# Side-chain changes in a minibinder to a 4'-phosphopantetheinyl transferase

The target is a 4'-phosphopantetheinyl transferase family protein from Verminephrobacter aporrectodeae.

Target sequence: MRPDAERVAWHAQDAGAMPLEGFGAPLHDGEVRIVCAPVASAATLPSAWLDAGEQQRWHAYRFAADRQRHHAAHALKRWVIGAVLGASPQRLAFAADARGKPRLVDAALHFNLSHSGAWVSLALRRDAEVGVDVEQAREPAIPLPWPAIRHPEEPDLTDSASFLKAWTLKEAVSKCCGQGLALDFSRLRLEQTQRSIDCYDDARRHWHAWHARLDASTHLALASDVAWRCLRWWRLSPAGEPRWAECQTVCAAPR

Starting minibinder: MRTELERLIKEYLEFFRQLIKEIIKLARELAEVEKDKDDGDDDDDDDDDEIGELRDQLHRYIKMFARFIRSFIRELKDFADRRRRR

The predicted pose of the binder on its target:
């Protein structure tokens, strides 16, 4: 554990509101919040929070692991958004927009959800779009498909870690703008400095991005179409350990 | 001219072949793990973890395949545009 890291206890089954501090606190102006949880930890959250459609999809999964990930992802989403909005998790309503991106029906809060392997990640922002992508990956057995994602002006890197970083970043951009597979990754240009990651397309659209490793095999990326003042990254403790969540605060690069 | 187009097509087809081969391999591995699970015993956590990993990897490769097709179509359009400008 790093010195000076912010840490709070979490209580998945409390009937009351989350504490005002922590990953459920109200969002600050210009804040991006990311909440990452191990699937096993988020799966301890109440399944009763899921709505009828989410429960129906849960029952459609054949295997327990798929059901667990589905439960973990949607329970975490409802818990954190409910806390931020001061609303019951089960009362939140979601609907897809015209491009299929999930939205809150009755609230002005932008969010995005991703899960891969043993991780669930939720990103929140009040005043701009966000996209988040998490990728837990084995070492690939095939050549890396760089032509599918590399922009001609990007560095000619060849290693798998560089590929997964670029992939995860561009997936986060696609989720931020909601274009999905219609977005041509090879026409997105990543510009990385020691202070910032920026992404541009051929139409001069601009996204601000961020990347981190959750562990040796797992990449996490965030994208937003508006610069942020700070990014607060929360990680929930593993299942079977004392329940805590740790936060790292990452300020945007100076302009 | 014909050689440039044939080389481009050959390079993309070889990668398509390898990616499809890996997708099929993962789908077969997933089917084999699912058969073992159908013995009616749900207390083997290793099988559940393997199913999750295989599905994640399969979904990732399917996304890569879709985006690679998009890149290929763009390359063909770029090639055709260069011919018209000549």
């Amino acid at each position: 554990m790093r010195p000076d890291a912010e840490r709070v206890a979490w209580h998945a089954q409390d009937a009351g509101a989350m504490p005002l501090e922590g990953f459920g606190a109200p969002l600050h102006d210009g804040e991006v919040r990311i909440v990452c949880a191990p699937v096993a930890s988020a799966a301890t959250l109440p399944s009763a929070w899921l709505d009828a459609g989410e429960q129906q999809r849960w029952h459609a999964y054949r295997f327990a692991a798929d059901r667990q990930r589905h439960h973990a992802a949607h329970a975490l989403k409802r818990w954190v958004i409910g806390a931020v909005l001061g609303a019951s998790p089960q009362r939140l309503a979601f609907a897809a927009d015209a491009r299929g991106k999930p939205r809150l029906v009755d609230a002005a809060l932008h969010f995005n959800l991703s899960h891969s392997g043993a991780w669930v990640s939720l990103a929140l922002r009040r005043d701009a779009e966000v996209g988040v992508d998490v990728e837990q990956a084995r070492e690939p057995a095939i050549p890396l498909p760089w032509p599918a994602i590399r922009h001609p002006e990007e560095p000619d890197l060849t290693d798998s870690a560089s590929f997964l970083k670029a992939w995860t970043l561009k997936e986060a951009v696609s989720k931020c703008c909601g274009q999905g597979l219609a977005l041509d990754f090879s026409r997105l240009r990543l510009e990385q400095t020691q202070r910032s990651i920026d992404c541009y397309d051929d139409a001069r659209r601009h996204w601000h991005a961020w990347h981190a490793r959750l562990d040796a095999s797992t990449h996490l990326a965030l994208a937003s179409d508006v610069a942020w003042r700070c990014l607060r990254w929360w990680r929930l403790s593993p299942a079977g350990e004392p329940r805590w969540a740790e936060c790292q605060t990452v300020c945007a690069a100076p302009r | 001219m014909r050689t440039e187009l044939e080389r481009l097509i050959k390079e993309y087809l070889e990668f398509f072949r390898q990616l499809i081969k890996e997708i099929i391999k993962l789908a077969r591995e997933l089917a084999e793990v699912e058969k073992d699970k159908d013995d009616g015993d749900d207390d083997d956590d290793d099988d559940d973890d393997e199913i999750g990993e295989l599905r994640d990897q399969l979904h990732r490769y399917i996304k890569m395949f879709a985006r690679f097709i998009r890149s290929f179509i763009r390359e063909l359009k770029d090639f055709a545009d260069r011919r018209r400008r000549r």

All structures and binding effects described here are computed, and however plausible, they remain unmeasured predictions.

## The middle of helix 2 and the end of helix 1

The first variant, R67->S in the binder's helix 2, is a poorer predicted binder than the starting design. Arginine lies against target W167, L181 and F185, forms a salt bridge with E171, and hydrogen-bonds to the G180 and L183 backbone. Serine retains only W167 and adds a bond to the target's A148 backbone, probably too little compensation in this setting. The starting design remains the template, the best design so far and the basis for the next variant.

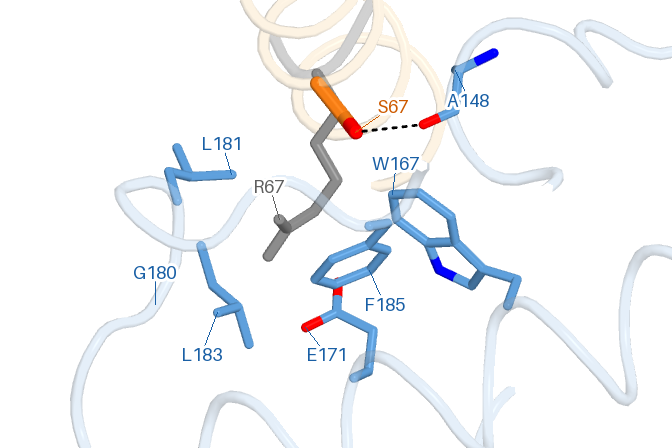
R67->S near target W167, E171 and L181, with the old side chain gray, the new one orange and target residues blue. The close-ups each come from a single predicted structure, whose polar contacts are dashed; the discussion ignores those that don't recur across predictions.

K37->F, in helix 1, leaves the prediction essentially unchanged. Lysine has no steady partner, whereas phenylalanine meets target F63. The aromatic contact brings no net gain, and the mutation is not kept.

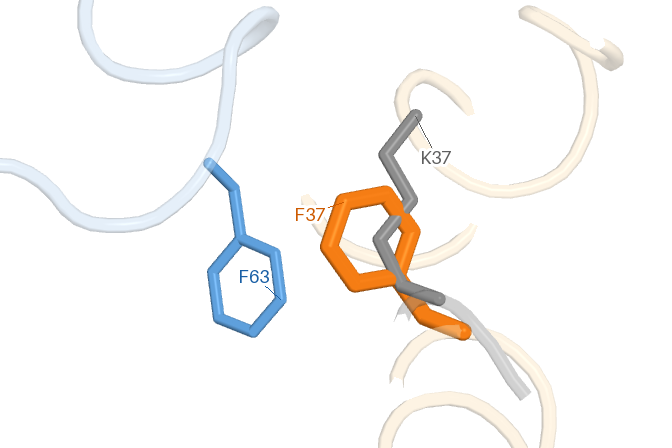
K37->F beside target F63.

R67->I is disfavored by the calculation. The complex cannot be modelled with confidence, so no new contacts can be assigned. Isoleucine lacks the reach and charge that arginine uses at target E171, which may contribute. The template stays.

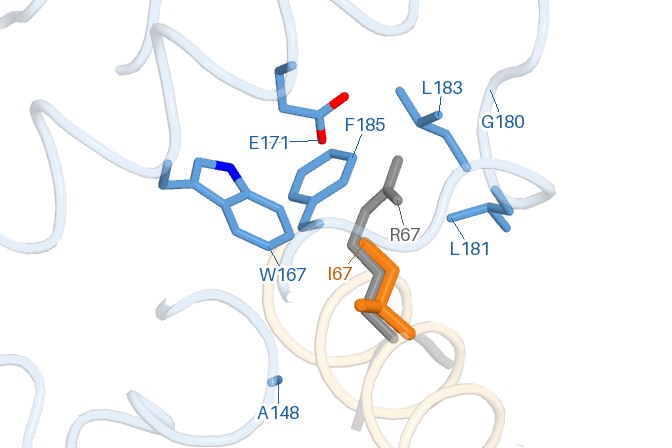
R67->I with target W167, E171 and L181.

## The first half of helix 2

G52->M gives a better predicted binder. Glycine only grazes target R69, while methionine rests against both A65 and R69, and binder D56 gains a salt bridge to R69. The side chain probably fills vacant space, and methionine also suits a helix better than glycine. This variant becomes the template.

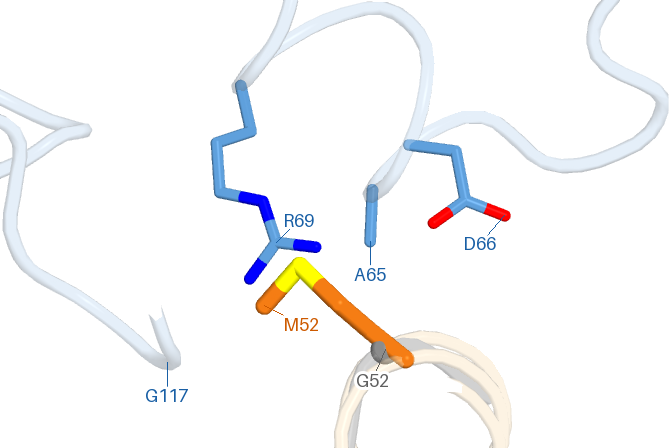
G52->M among target A65, D66, R69 and G117.

The calculation disfavors D56->Q. Aspartate pairs with target R69 and hydrogen-bonds to the G117 backbone; neutral glutamine merely leans on R69 and S116. A short, negative side chain seems to suit this spot, and D56 is retained.

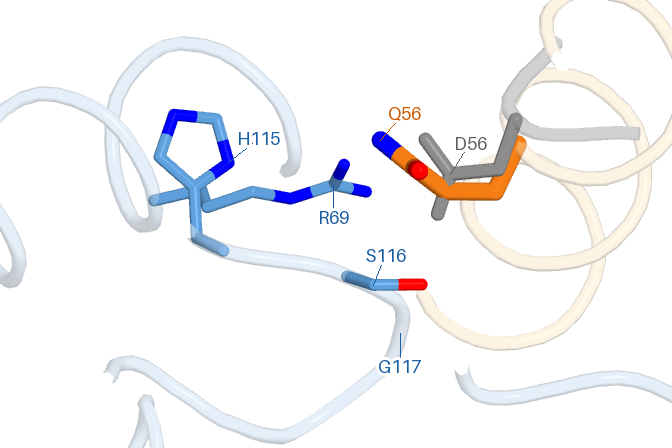
D56->Q near target R69, S116 and G117.

Together, L54->V and M64->L make a poorer predicted binder. Position 54 hardly reaches target R138 with either residue, and leucine at 64 touches target P145, F163 and W167 just as methionine does. Binder R67 loses its salt bridge to target E171, but the contacts do not establish which mutation is responsible for the decline. Neither is kept.

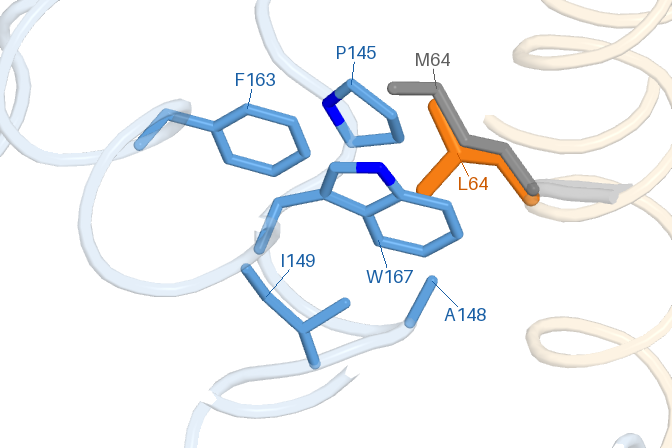
M64->L near target P145, F163 and W167.

Q57->D makes little difference to predicted binding. A glancing contact with target R138 becomes a salt bridge, whose benefit may be offset by the cost of stripping water from the charges. The template keeps glutamine.

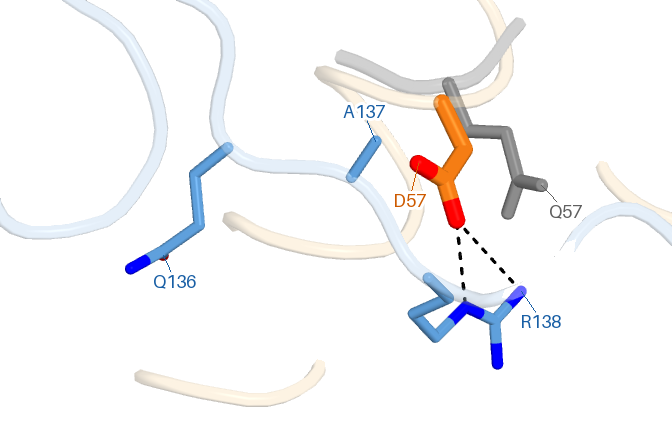
Q57->D near target Q136, A137 and R138.

## The hydrophobic center and its margins

D42->N combined with M64->W is favored by the calculation. Position 42, in the binder's loop, has no lasting target contact before or after. Tryptophan preserves methionine's contacts with target P145, F163 and W167 and extends to P140 and I142. Fuller coverage of this nonpolar surface is a plausible explanation, although neither mutation is tested alone. Binder R67 again loses its bridge to target E171, so that loss need not be decisive. Both mutations enter the template.

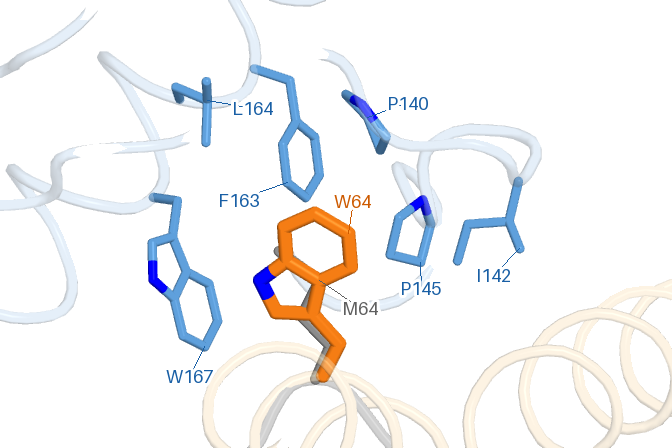
M64->W among target P140, I142, P145, F163 and W167.

With F68->L, the design is a better predicted binder. Leucine gives up phenylalanine's contact with target P145 but holds P147 and A148, and binder Y12 now reaches P147. The smaller side chain may fit more easily one helical turn from the bulky W64. It is carried forward.

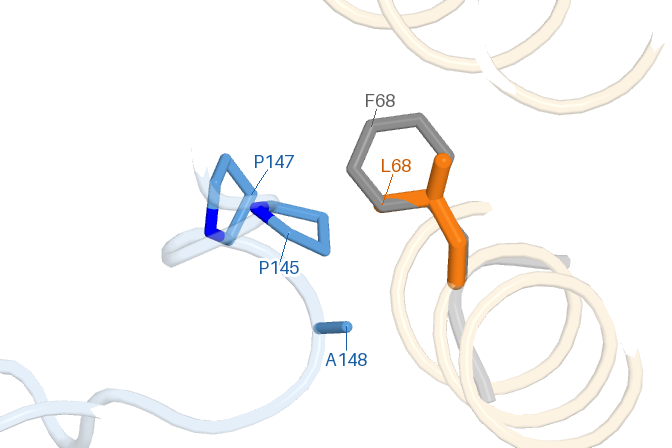
F68->L beside target P145, P147 and A148.

Q57->E is neither favored nor disfavored. Glutamine has no stable partner in this template, while glutamate lies along target R138 and forms a salt bridge. As with aspartate, the charge pair yields no evident advantage and is not adopted.

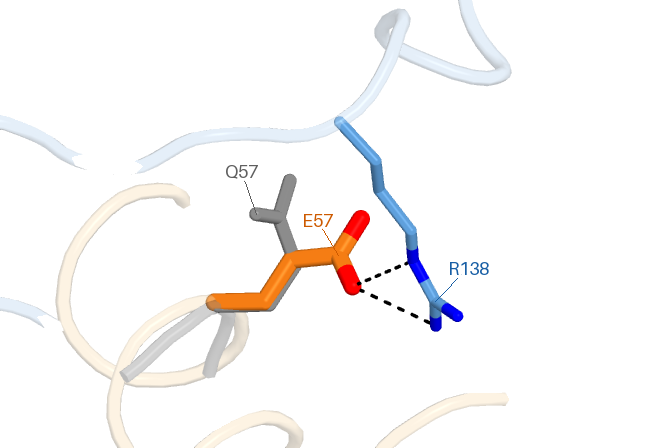
Q57->E beside target R138.

The pair E22->M and R67->A leaves predicted binding about level. In helix 1, methionine touches target I142 as glutamate does. Alanine at 67 keeps target W167 but loses L181, F185 and the hydrogen bonds to S174, G180 and L183, while binder K63 and R70 pick up target L181 and A182, respectively. Arginine may matter less now that its salt bridge is gone, or M22 may compensate. The template is unchanged.

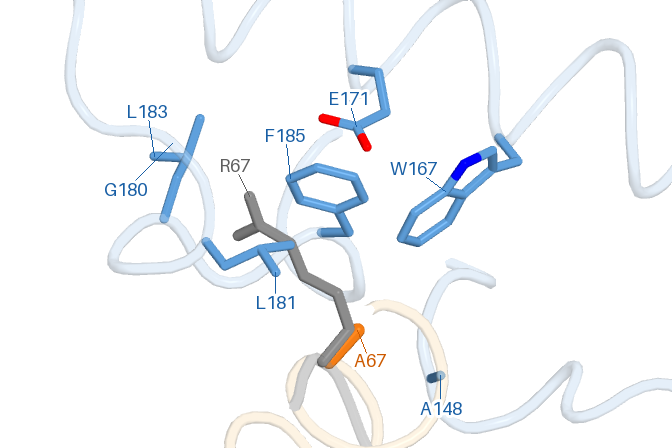
R67->A with target W167, E171, L181 and F185.

## The target loops around P143 and D184

R70->V, late in helix 2, has no clear effect on the prediction. Valine trades arginine's hydrogen bond to the target L181 backbone for nonpolar contact with that residue, and still touches D184. The bond appears replaceable, though R70 stays.

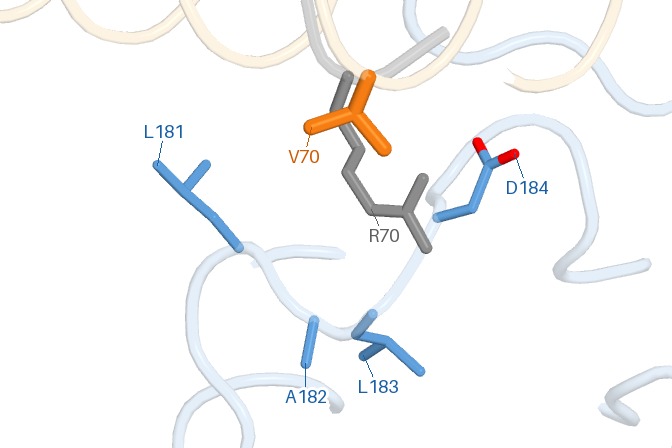
R70->V beside target L181 to D184.

The calculation is indifferent to Q18->W in helix 1. Glutamine touches target P143, and tryptophan covers I142 as well. Added bulk here evidently earns little, and it is not retained.

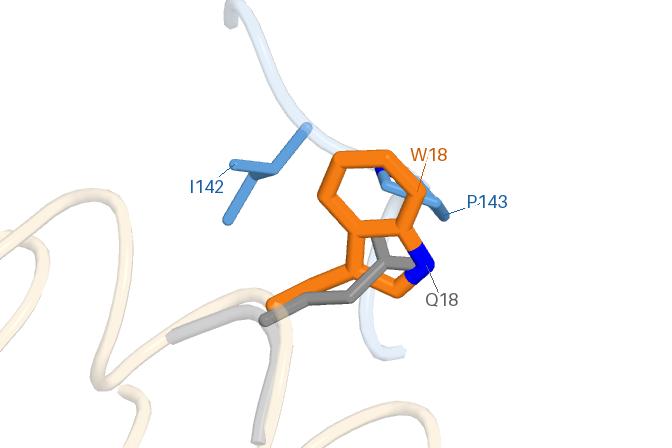
Q18->W beside target I142 and P143.

F15->H with R74->N produces a comparable predicted binder. Phenylalanine in helix 1 spans target P143, L144, P145 and P147; histidine keeps only the last two. At 74, asparagine replaces the salt bridge to target D184 with a hydrogen bond and loses the bond to S186, but removes a positive charge next to R187. Binder S71 gains a bond to target S186, and binder D78 a salt bridge to R187. Gains and losses may cancel, and neither mutation is kept.

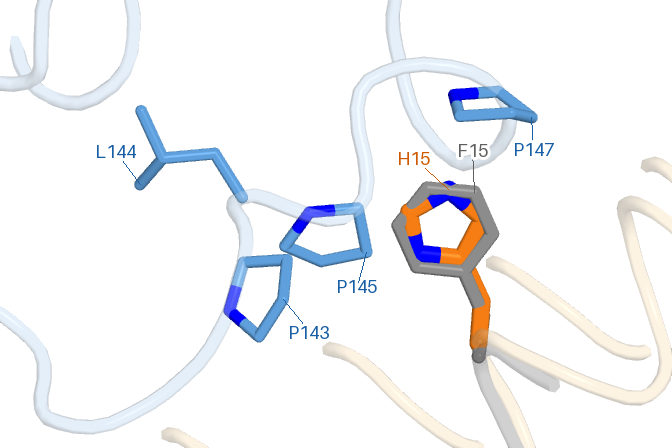
F15->H along target P143, L144, P145 and P147.

For R70->K, the prediction again holds steady. Lysine preserves the charge, the bond to the target L181 backbone and the contact with D184, and also touches A182. Like valine, it suggests a tolerant position, and the template stands.

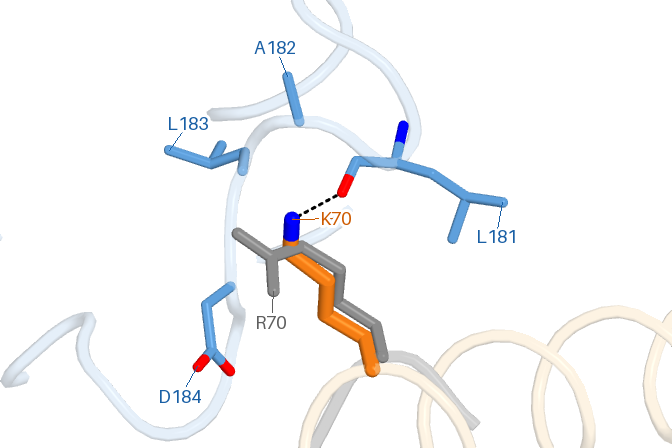
R70->K beside target L181 to D184.

Y61->M, in helix 2, is about as good a predicted binder as the template. Tyrosine hydrogen-bonds to the target A141 backbone and rests on I142, which methionine only brushes. The contacts do not explain why this loss costs so little. Y61 remains.

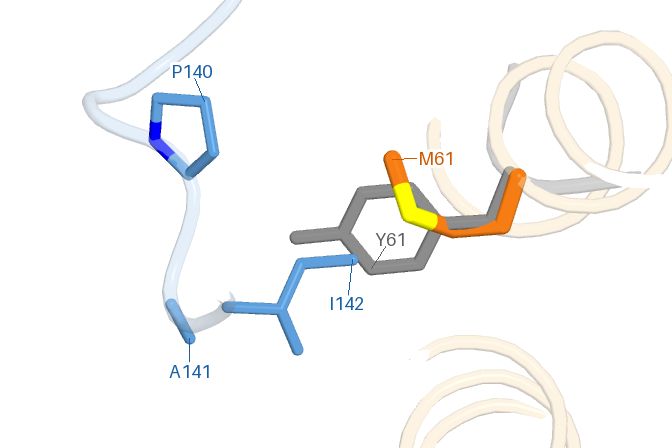
Y61->M near target P140, A141 and I142.

F15->M also leaves the calculation largely unmoved. Of phenylalanine's contacts along the target's P143 to P147 stretch, methionine retains only P147. As with histidine, broad coverage from this position appears unnecessary, but there is no gain and F15 stays.

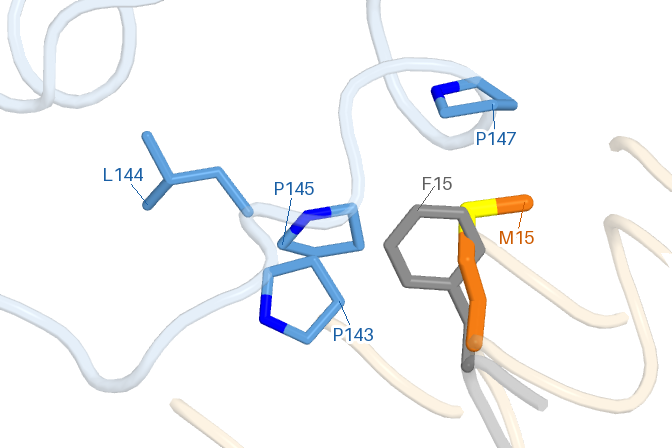
F15->M along target P143, L144, P145 and P147.

## The interface as a whole

The best design carries D42->N, G52->M, M64->W and F68->L. It is a far better predicted binder than the starting design, and its interface is modelled with confidence.

Final sequence: MRTELERLIKEYLEFFRQLIKEIIKLARELAEVEKDKDDGDNDDDDDDDEIMELRDQLHRYIKWFARLIRSFIRELKDFADRRRRR

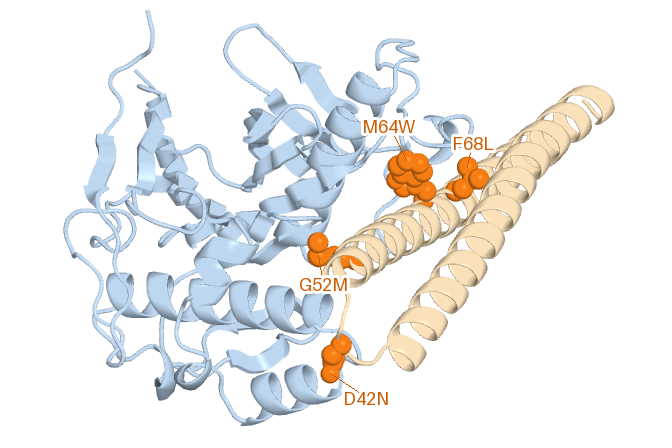
The final complex, with the target pale blue, the binder pale orange and side chains that differ from the start as orange spheres.

The predictions favor a binder whose second helix carries the interface with well-fitted nonpolar side chains. These are methionine at 52 against target A65 and R69, leucine rather than phenylalanine at 68 against target P147 and A148, and probably tryptophan at 64 across the target surface from P140 to W167, though it is assessed only alongside N42.

Among polar residues, the predictions favor aspartate at 56, facing target R69 and G117. Arginine is the safest choice at 67, where it reaches the target's G180 to F185 loop, although alanine is tolerated alongside M22 in a later template. Binder positions 15, 18, 37, 57, 61 and 70 accept the replacements tried, and extra aromatic contacts or salt bridges among them bring no predicted gain. The changes to avoid are serine or isoleucine at 67, glutamine at 56, and the combination of valine at 54 with leucine at 64.